The target is a winged helix-turn-helix domain-containing protein from an unclassified Streptomyces.

Target sequence: MAERAESAAPPESLTDPVQVDHGARTVHVAGRQLELPKLEFDLLAYFISRPLHVHARHQLIAALWPESAGSERTVDVHVARLRRRLGPQYRKVIATVVGVGYKYVPALAG

Starting binder sequence: SEEEEEEEAIEFIIEILERLSDRELRRLLRAARRMIERLERMKRRAKKEGNEEARKIVETVLDYVKAIKNNIRDLLAERQ

Backbone model:
């Protein structure tokens, strides 16, 4: 949870369901290890380090595709892949903000 | 909304691709590369002719095909 989430109290469980191991480049979701391809890992790591911040597609491109090799459609495909890897129970933590972009909302897990 | 419908379509396409064999994925990858080459030529022609509407349409289609091509490439890499 972001330290600046002033409008809502954190849930009684403060544990984020997603935990990243940067050294092994693996993710645990609710204690279960999830192996991700490079770009999906980088995308998820970007999101969880900035919870509740809305990221426009062009911002994600700048952060993750620095040579401008990607388009906004590339972002959409990788978000879709990430959501599929998270599975039906946890895909909602990557939330669409219609007309704006995507954000990480750990409270939507489950 | 139209954005949510697009997301559902993209997820459906990704789901289909994930079920394909390596052989089928390689066939699609080759087809996608050929389509990109054609679209790039169409974009250059539209730009040279000053047809901005055609150029934008071709660019949009090109963006989709490139994203799908990259996903196919990534799926094949994951399976090796």

All structures and binding outcomes here are computed predictions, not measurements.

## Candidate 1

A67, in the binder's third helix, rests against target R73. What does A67G do?

Result: Predicted affinity falls, so the starting binder remains the working design. Glycine only grazes target S71, R73 and V77. Losing the methyl group probably loosens the packing and makes the helix less stable.

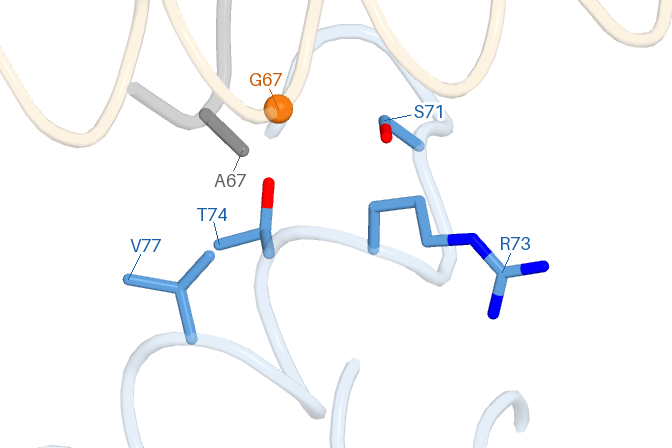
A67G near target S71, R73, T74 and V77, with the old side chain gray, the new one orange and target residues blue. In every panel, a dashed line is a polar contact in that particular model; the discussion ignores those that don't recur across predictions.

## Candidate 2

Binder S1, at the tip of the chain, brushes target V98, while K43 in helix 2 has no lasting target contact. How do S1N and K43R fare?

Result: Predicted affinity is essentially unchanged, and neither mutation is kept. N1 still just brushes V98 and R43 stays off the interface, which likely explains the indifference.

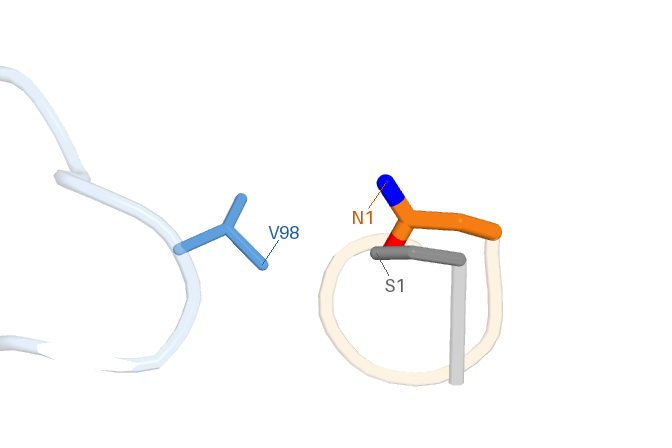
S1N beside target V98.

## Candidate 3

I14, in the binder's first helix, packs against target V77 and R84. What happens with I14Y?

Result: The mutation is predicted to weaken binding greatly and is dropped. The model cannot place this binder reliably, so its contacts are unknown. A tyrosine ring may be too bulky to fit against the target helix.

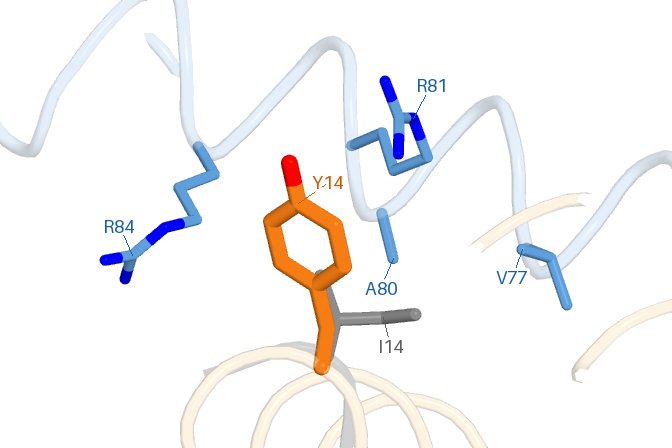
I14Y with target V77, A80, R81 and R84.

## Candidate 4

Binder I14 again starts against target V77 and R84, and E49 in helix 2 makes no steady contact. What follows from I14V with E49A?

Result: Predicted affinity rises sharply, and this becomes the working design. V14 settles against target A80 and R81, while A49 remains away from the target. The shorter branched side chain may let the helices fit more closely, although a contribution from E49A cannot be excluded.

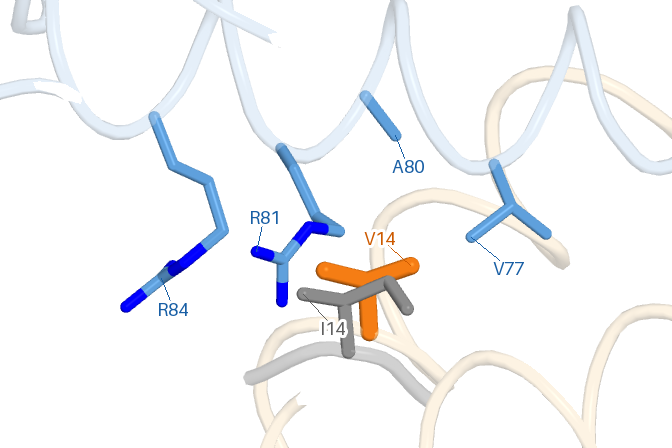
I14V with target V77, A80, R81 and R84.

## Candidate 5

In binder helix 1, E7 forms a salt bridge with target R83 and a hydrogen bond with T96, and E11 pairs with target R83 and R91. What is the effect of E7T and E11W?

Result: This candidate is expected to be a much weaker binder and is set aside. T7 hardly reaches the target, and W11 lies against target A80 and R84. The new packing apparently cannot make up for the lost polar contacts, though the cost cannot be assigned to either mutation.

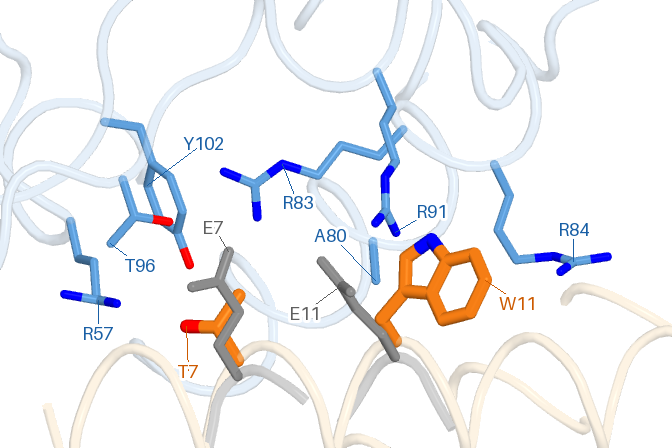
E7T and E11W among target R57, A80, R83, R84, R91, T96 and Y102.

## Candidate 6

In binder helix 3, T60 has no stable target contact and D74 only skims target H78. Do T60S and D74F change the prediction?

Result: The candidate comes out about level, and the working design stands. S60 stays clear of the target, while F74 packs against target L39 and H78. Polar contacts also appear elsewhere as binder D63 loses its packing on target R73. The contacts do not explain why these additions bring no net gain.

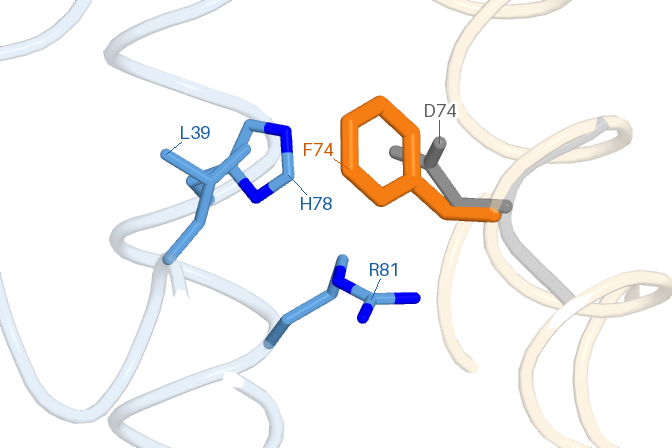
D74F with target L39, H78 and R81.

## Candidate 7

Binder V14 sits against target A80 and R81, and Y64 in helix 3 leans on target R73. How does V14L with Y64H compare?

Result: It comes out far behind in the prediction and is discarded. L14 touches target A80, R81 and R84, and H64 still meets R73. However, binder I10 and D63 lose packing contacts, and E11 loses its bridge to target R83. Leucine may push the helices apart, but the smaller ring at 64 could also matter.

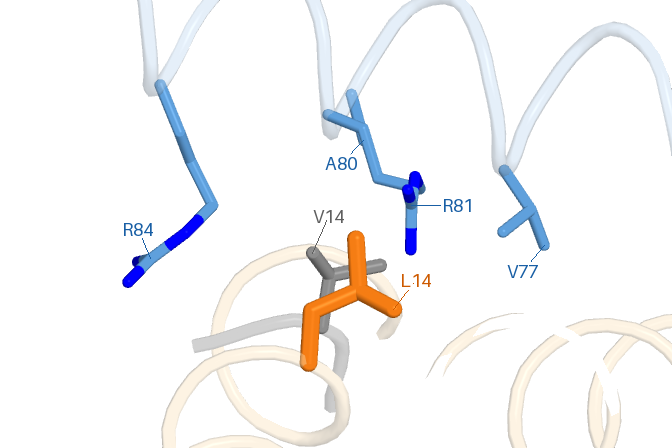
V14L with target V77, A80, R81 and R84.

## Candidate 8

Binder E3, early in helix 1, pairs with target R57, packs against V98 and hydrogen-bonds to the G99 backbone. Binder E78, late in helix 3, touches target P37 and bridges to R81 and R85, close to the like-charged E40. What do E3N and E78W do?

Result: Predicted affinity falls steeply, so neither is carried forward. N3 retains only the V98 contact, and W78 rests on target L36 and P37. The bridge from binder E11 to target R83 also goes. Giving up charge pairing at both ends of the interface is the likely cost.

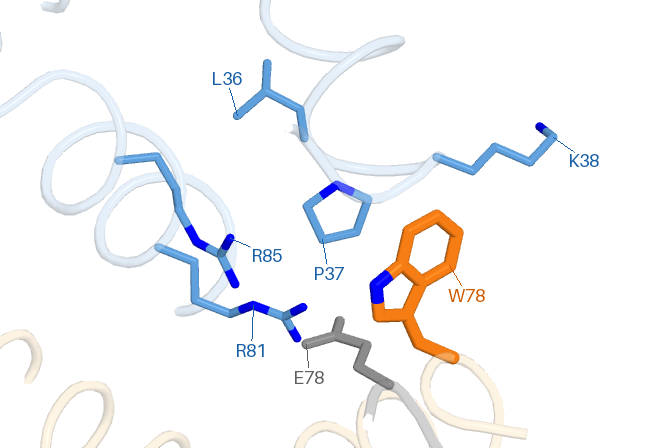
E78W near target L36, P37, K38, R81 and R85.

## Candidate 9

In binder helix 3, N71 packs against target V77 and hydrogen-bonds to R81, while D74 lightly touches target H78. What comes of N71F and D74N?

Result: The pair is predicted to strengthen binding and enters the working design. F71 lies against target V77, H78 and R81, while N74 makes only glancing contacts. Binder E18 gains a salt bridge to target R81, though E3, E11 and V14 each give up a contact. The ring's broader packing plausibly outweighs the lost hydrogen bond, but its effect is not separated from that of D74N.

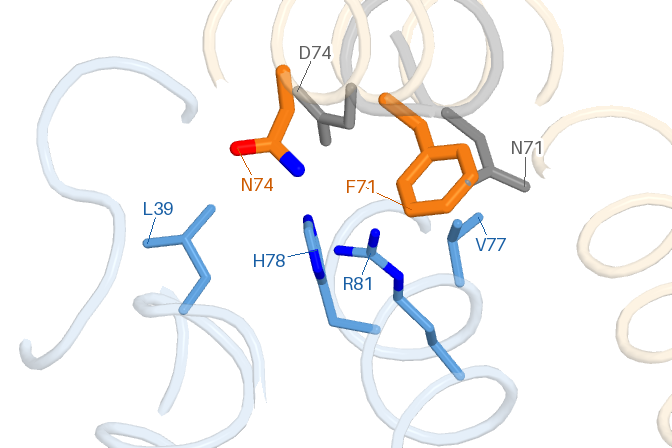
N71F and D74N with target L39, V77, H78 and R81.

## Candidate 10

Binder E18, in helix 1, packs against target R81 and bridges to R81 and R85. Binder F71 covers target V77, H78 and R81. How do E18K and F71Y fare?

Result: A far weaker binder is expected, and the working design is retained. No dependable pose emerges. Lysine would bring positive charge toward the arginines, and tyrosine's hydroxyl might be crowded or buried without a partner. Either could be responsible.

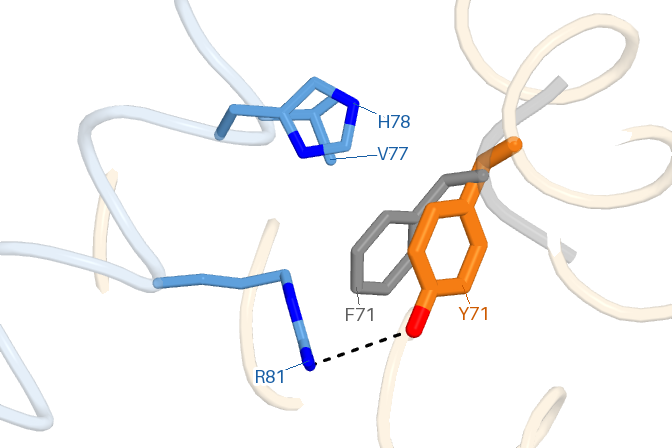
F71Y with target V77, H78 and R81.

## Candidate 11

Binder E18 both lies against target R81 and pairs with R81 and R85. What does E18D do?

Result: Predicted affinity falls, and glutamate stays. D18 preserves the salt bridges but no longer packs against R81, and new contacts elsewhere do not compensate. This suggests that side-chain length matters here as well as charge.

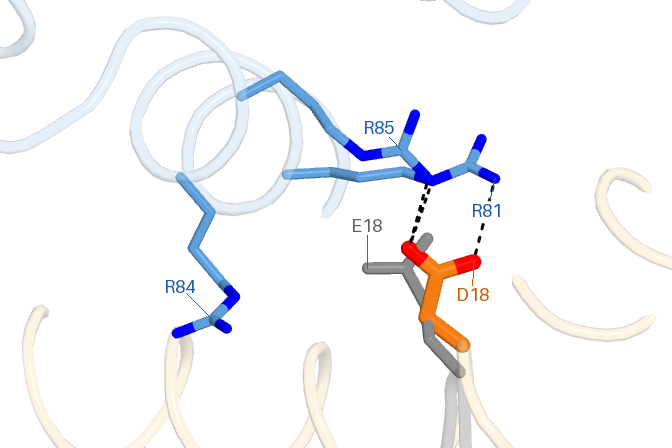
E18D facing target R81, R84 and R85.

## Candidate 12

N70, in binder helix 3, makes only faint contact with target S68 and T74. What is the effect of N70H?

Result: This candidate comes out ahead in the prediction and takes over as the working design. H70 hydrogen-bonds to the backbone of target S68 and packs against A69. Binder I10 also gains contact with target A80, and Y64 a hydrogen bond to target R73. Histidine's polar ring seems to reach a loop that asparagine scarcely engages.

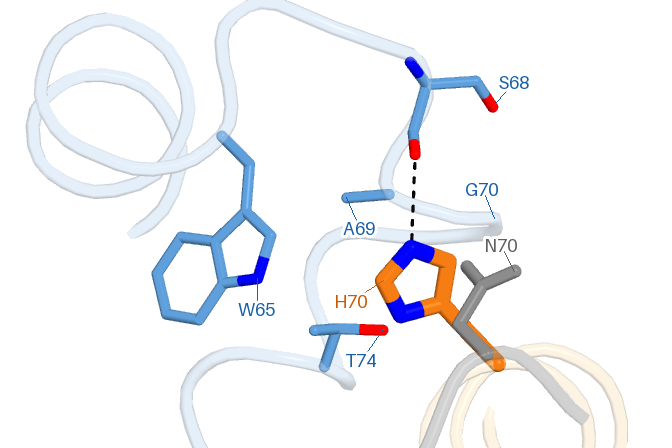
N70H near target W65, S68, A69, G70 and T74.

## Candidate 13

Binder E18 packs against target R81 and bridges to R81 and R85, while L75 in helix 3 just grazes R81. What happens with E18Q and L75Q?

Result: The mutations are predicted to weaken binding and are not adopted. Q18 keeps the packing but loses the salt bridges, and Q75 remains marginal. The missing charge is the likeliest cause, although replacing leucine could contribute.

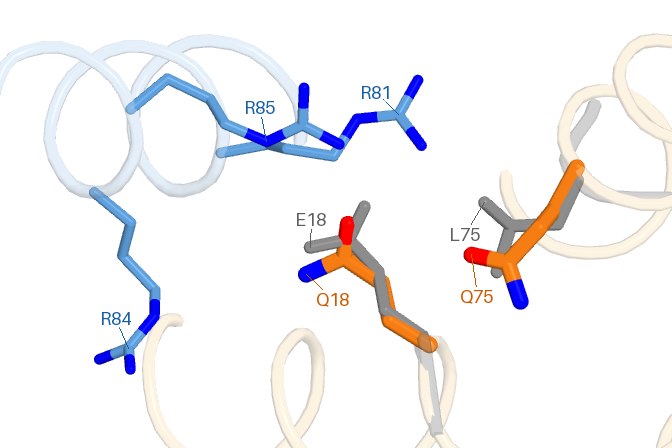
E18Q and L75Q with target R81, R84 and R85.

## Candidate 14

In binder helix 1, E15 packs and pairs with target R84, while E18 engages target R81 and R85. How does E15Y with E18W compare?

Result: Predicted affinity drops a long way, leaving the working design in place. Y15 lies against R84 and W18 against R85, but their positions no longer supply salt bridges. Aromatic contact appears to be a poor substitute for charge pairing with these arginines.

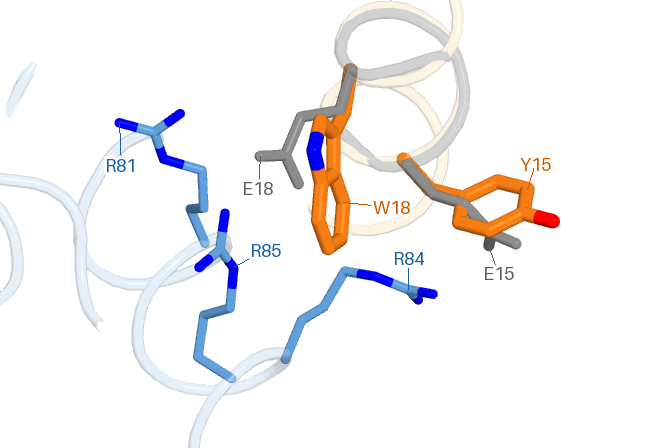
E15Y and E18W with target R81, R84 and R85.

## Candidate 15

Binder E11 rests against target A80 and R84 and bridges to R91. Binder E78 pairs with target R81, near the like-charged E40. What do E11T and E78K do?

Result: The candidate comes out behind in the prediction and is dropped. T11 keeps only the R84 packing, and K78 merely brushes target K38. Relief from E40's repulsion probably does not repay the lost salt bridges and the placing of lysine near positive residues.

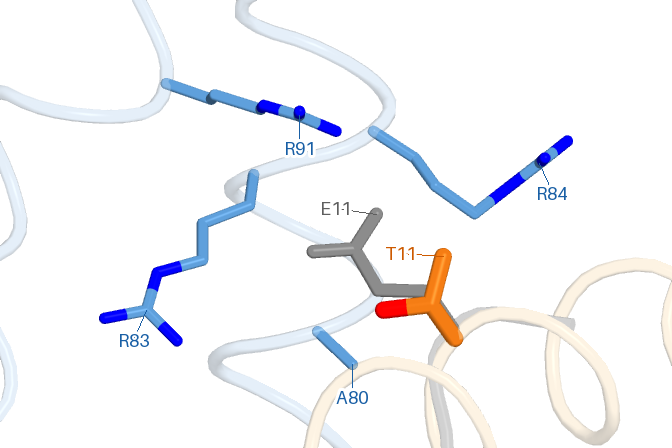
E11T with target A80, R83, R84 and R91.

## Candidate 16

Binder E7 bridges to target R83 and hydrogen-bonds to T96, while I10, a turn along helix 1, packs against target D76, V77 and A80. What follows from E7Q and I10F?

Result: Predicted affinity holds roughly steady, and the pair is not kept. Q7 hydrogen-bonds to target R83, Y102 and the D76 backbone, and packs against A80 and R83. F10 retains the D76 and V77 contacts. Glutamine's new bonds may replace the salt bridge, though the two mutations could also offset each other.

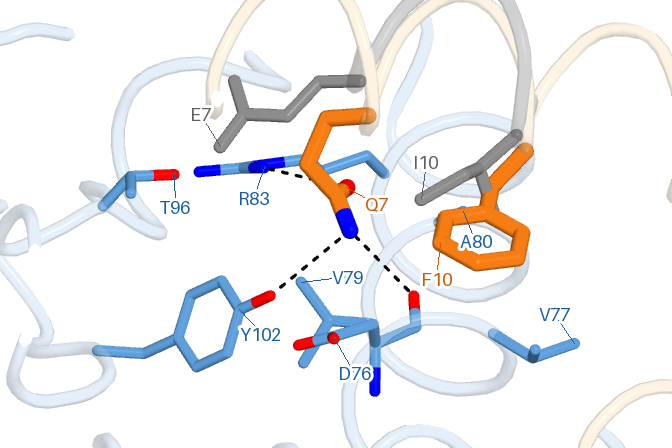
E7Q and I10F among target D76, V77, V79, A80, R83, T96 and Y102.

## Candidate 17

Binder E11 packs against target A80 and R84 and pairs with R91. What does E11A do?

Result: The prediction shows no real change, so the working design stands. A11 barely reaches A80, and binder I10 loses its contact with that residue. The R91 bridge thus seems dispensable, hinting that the predicted losses in candidates 5 and 15 arise from the partner mutations or from tryptophan and threonine themselves.

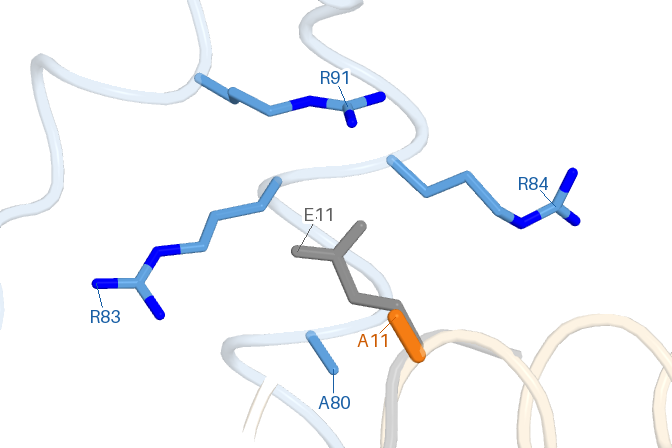
E11A with target A80, R83, R84 and R91.

## The overall best design

Candidate 12 is the best design, carrying I14V, E49A, N70H, N71F and D74N. It is expected to be a much stronger binder than the starting design, and its interface is modelled with confidence.

Final binder sequence: SEEEEEEEAIEFIVEILERLSDRELRRLLRAARRMIERLERMKRRAKKAGNEEARKIVETVLDYVKAIKHFIRNLLAERQ

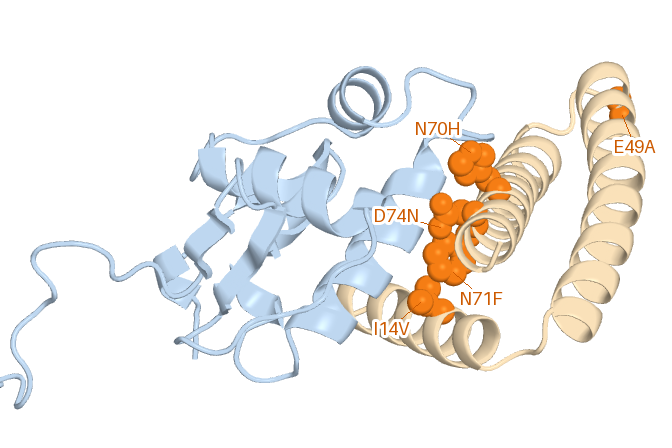
The final complex, with the target pale blue, the binder pale orange and side chains that differ from the start as orange spheres.

The predictions favor a binder whose first and third helices lie against the target's arginine-rich helix from R73 to R85. At the center, they favor compact nonpolar side chains: valine at binder position 14 and alanine at 67, with I10 packing nearby. Phenylalanine at 71, introduced together with N74, covers target V77, H78 and R81. Histidine at 70 reaches the target's S68–A69 loop, and Y64 meets target R73.

Around this core, the predictions favor glutamates facing target arginines. The evidence is clearest at binder position 18, where both length and charge appear to count. E3, E7, E15 and E78 are also worth retaining, although they were changed only in pairs. Glutamine at 7 is tolerated alongside F10, and position 11 accepts alanine.

The changes to avoid, according to the predictions, are tyrosine and probably leucine at 14, glycine at 67, aspartate at 18, and combinations that put lysines or large aromatic rings in place of the glutamates facing the arginines.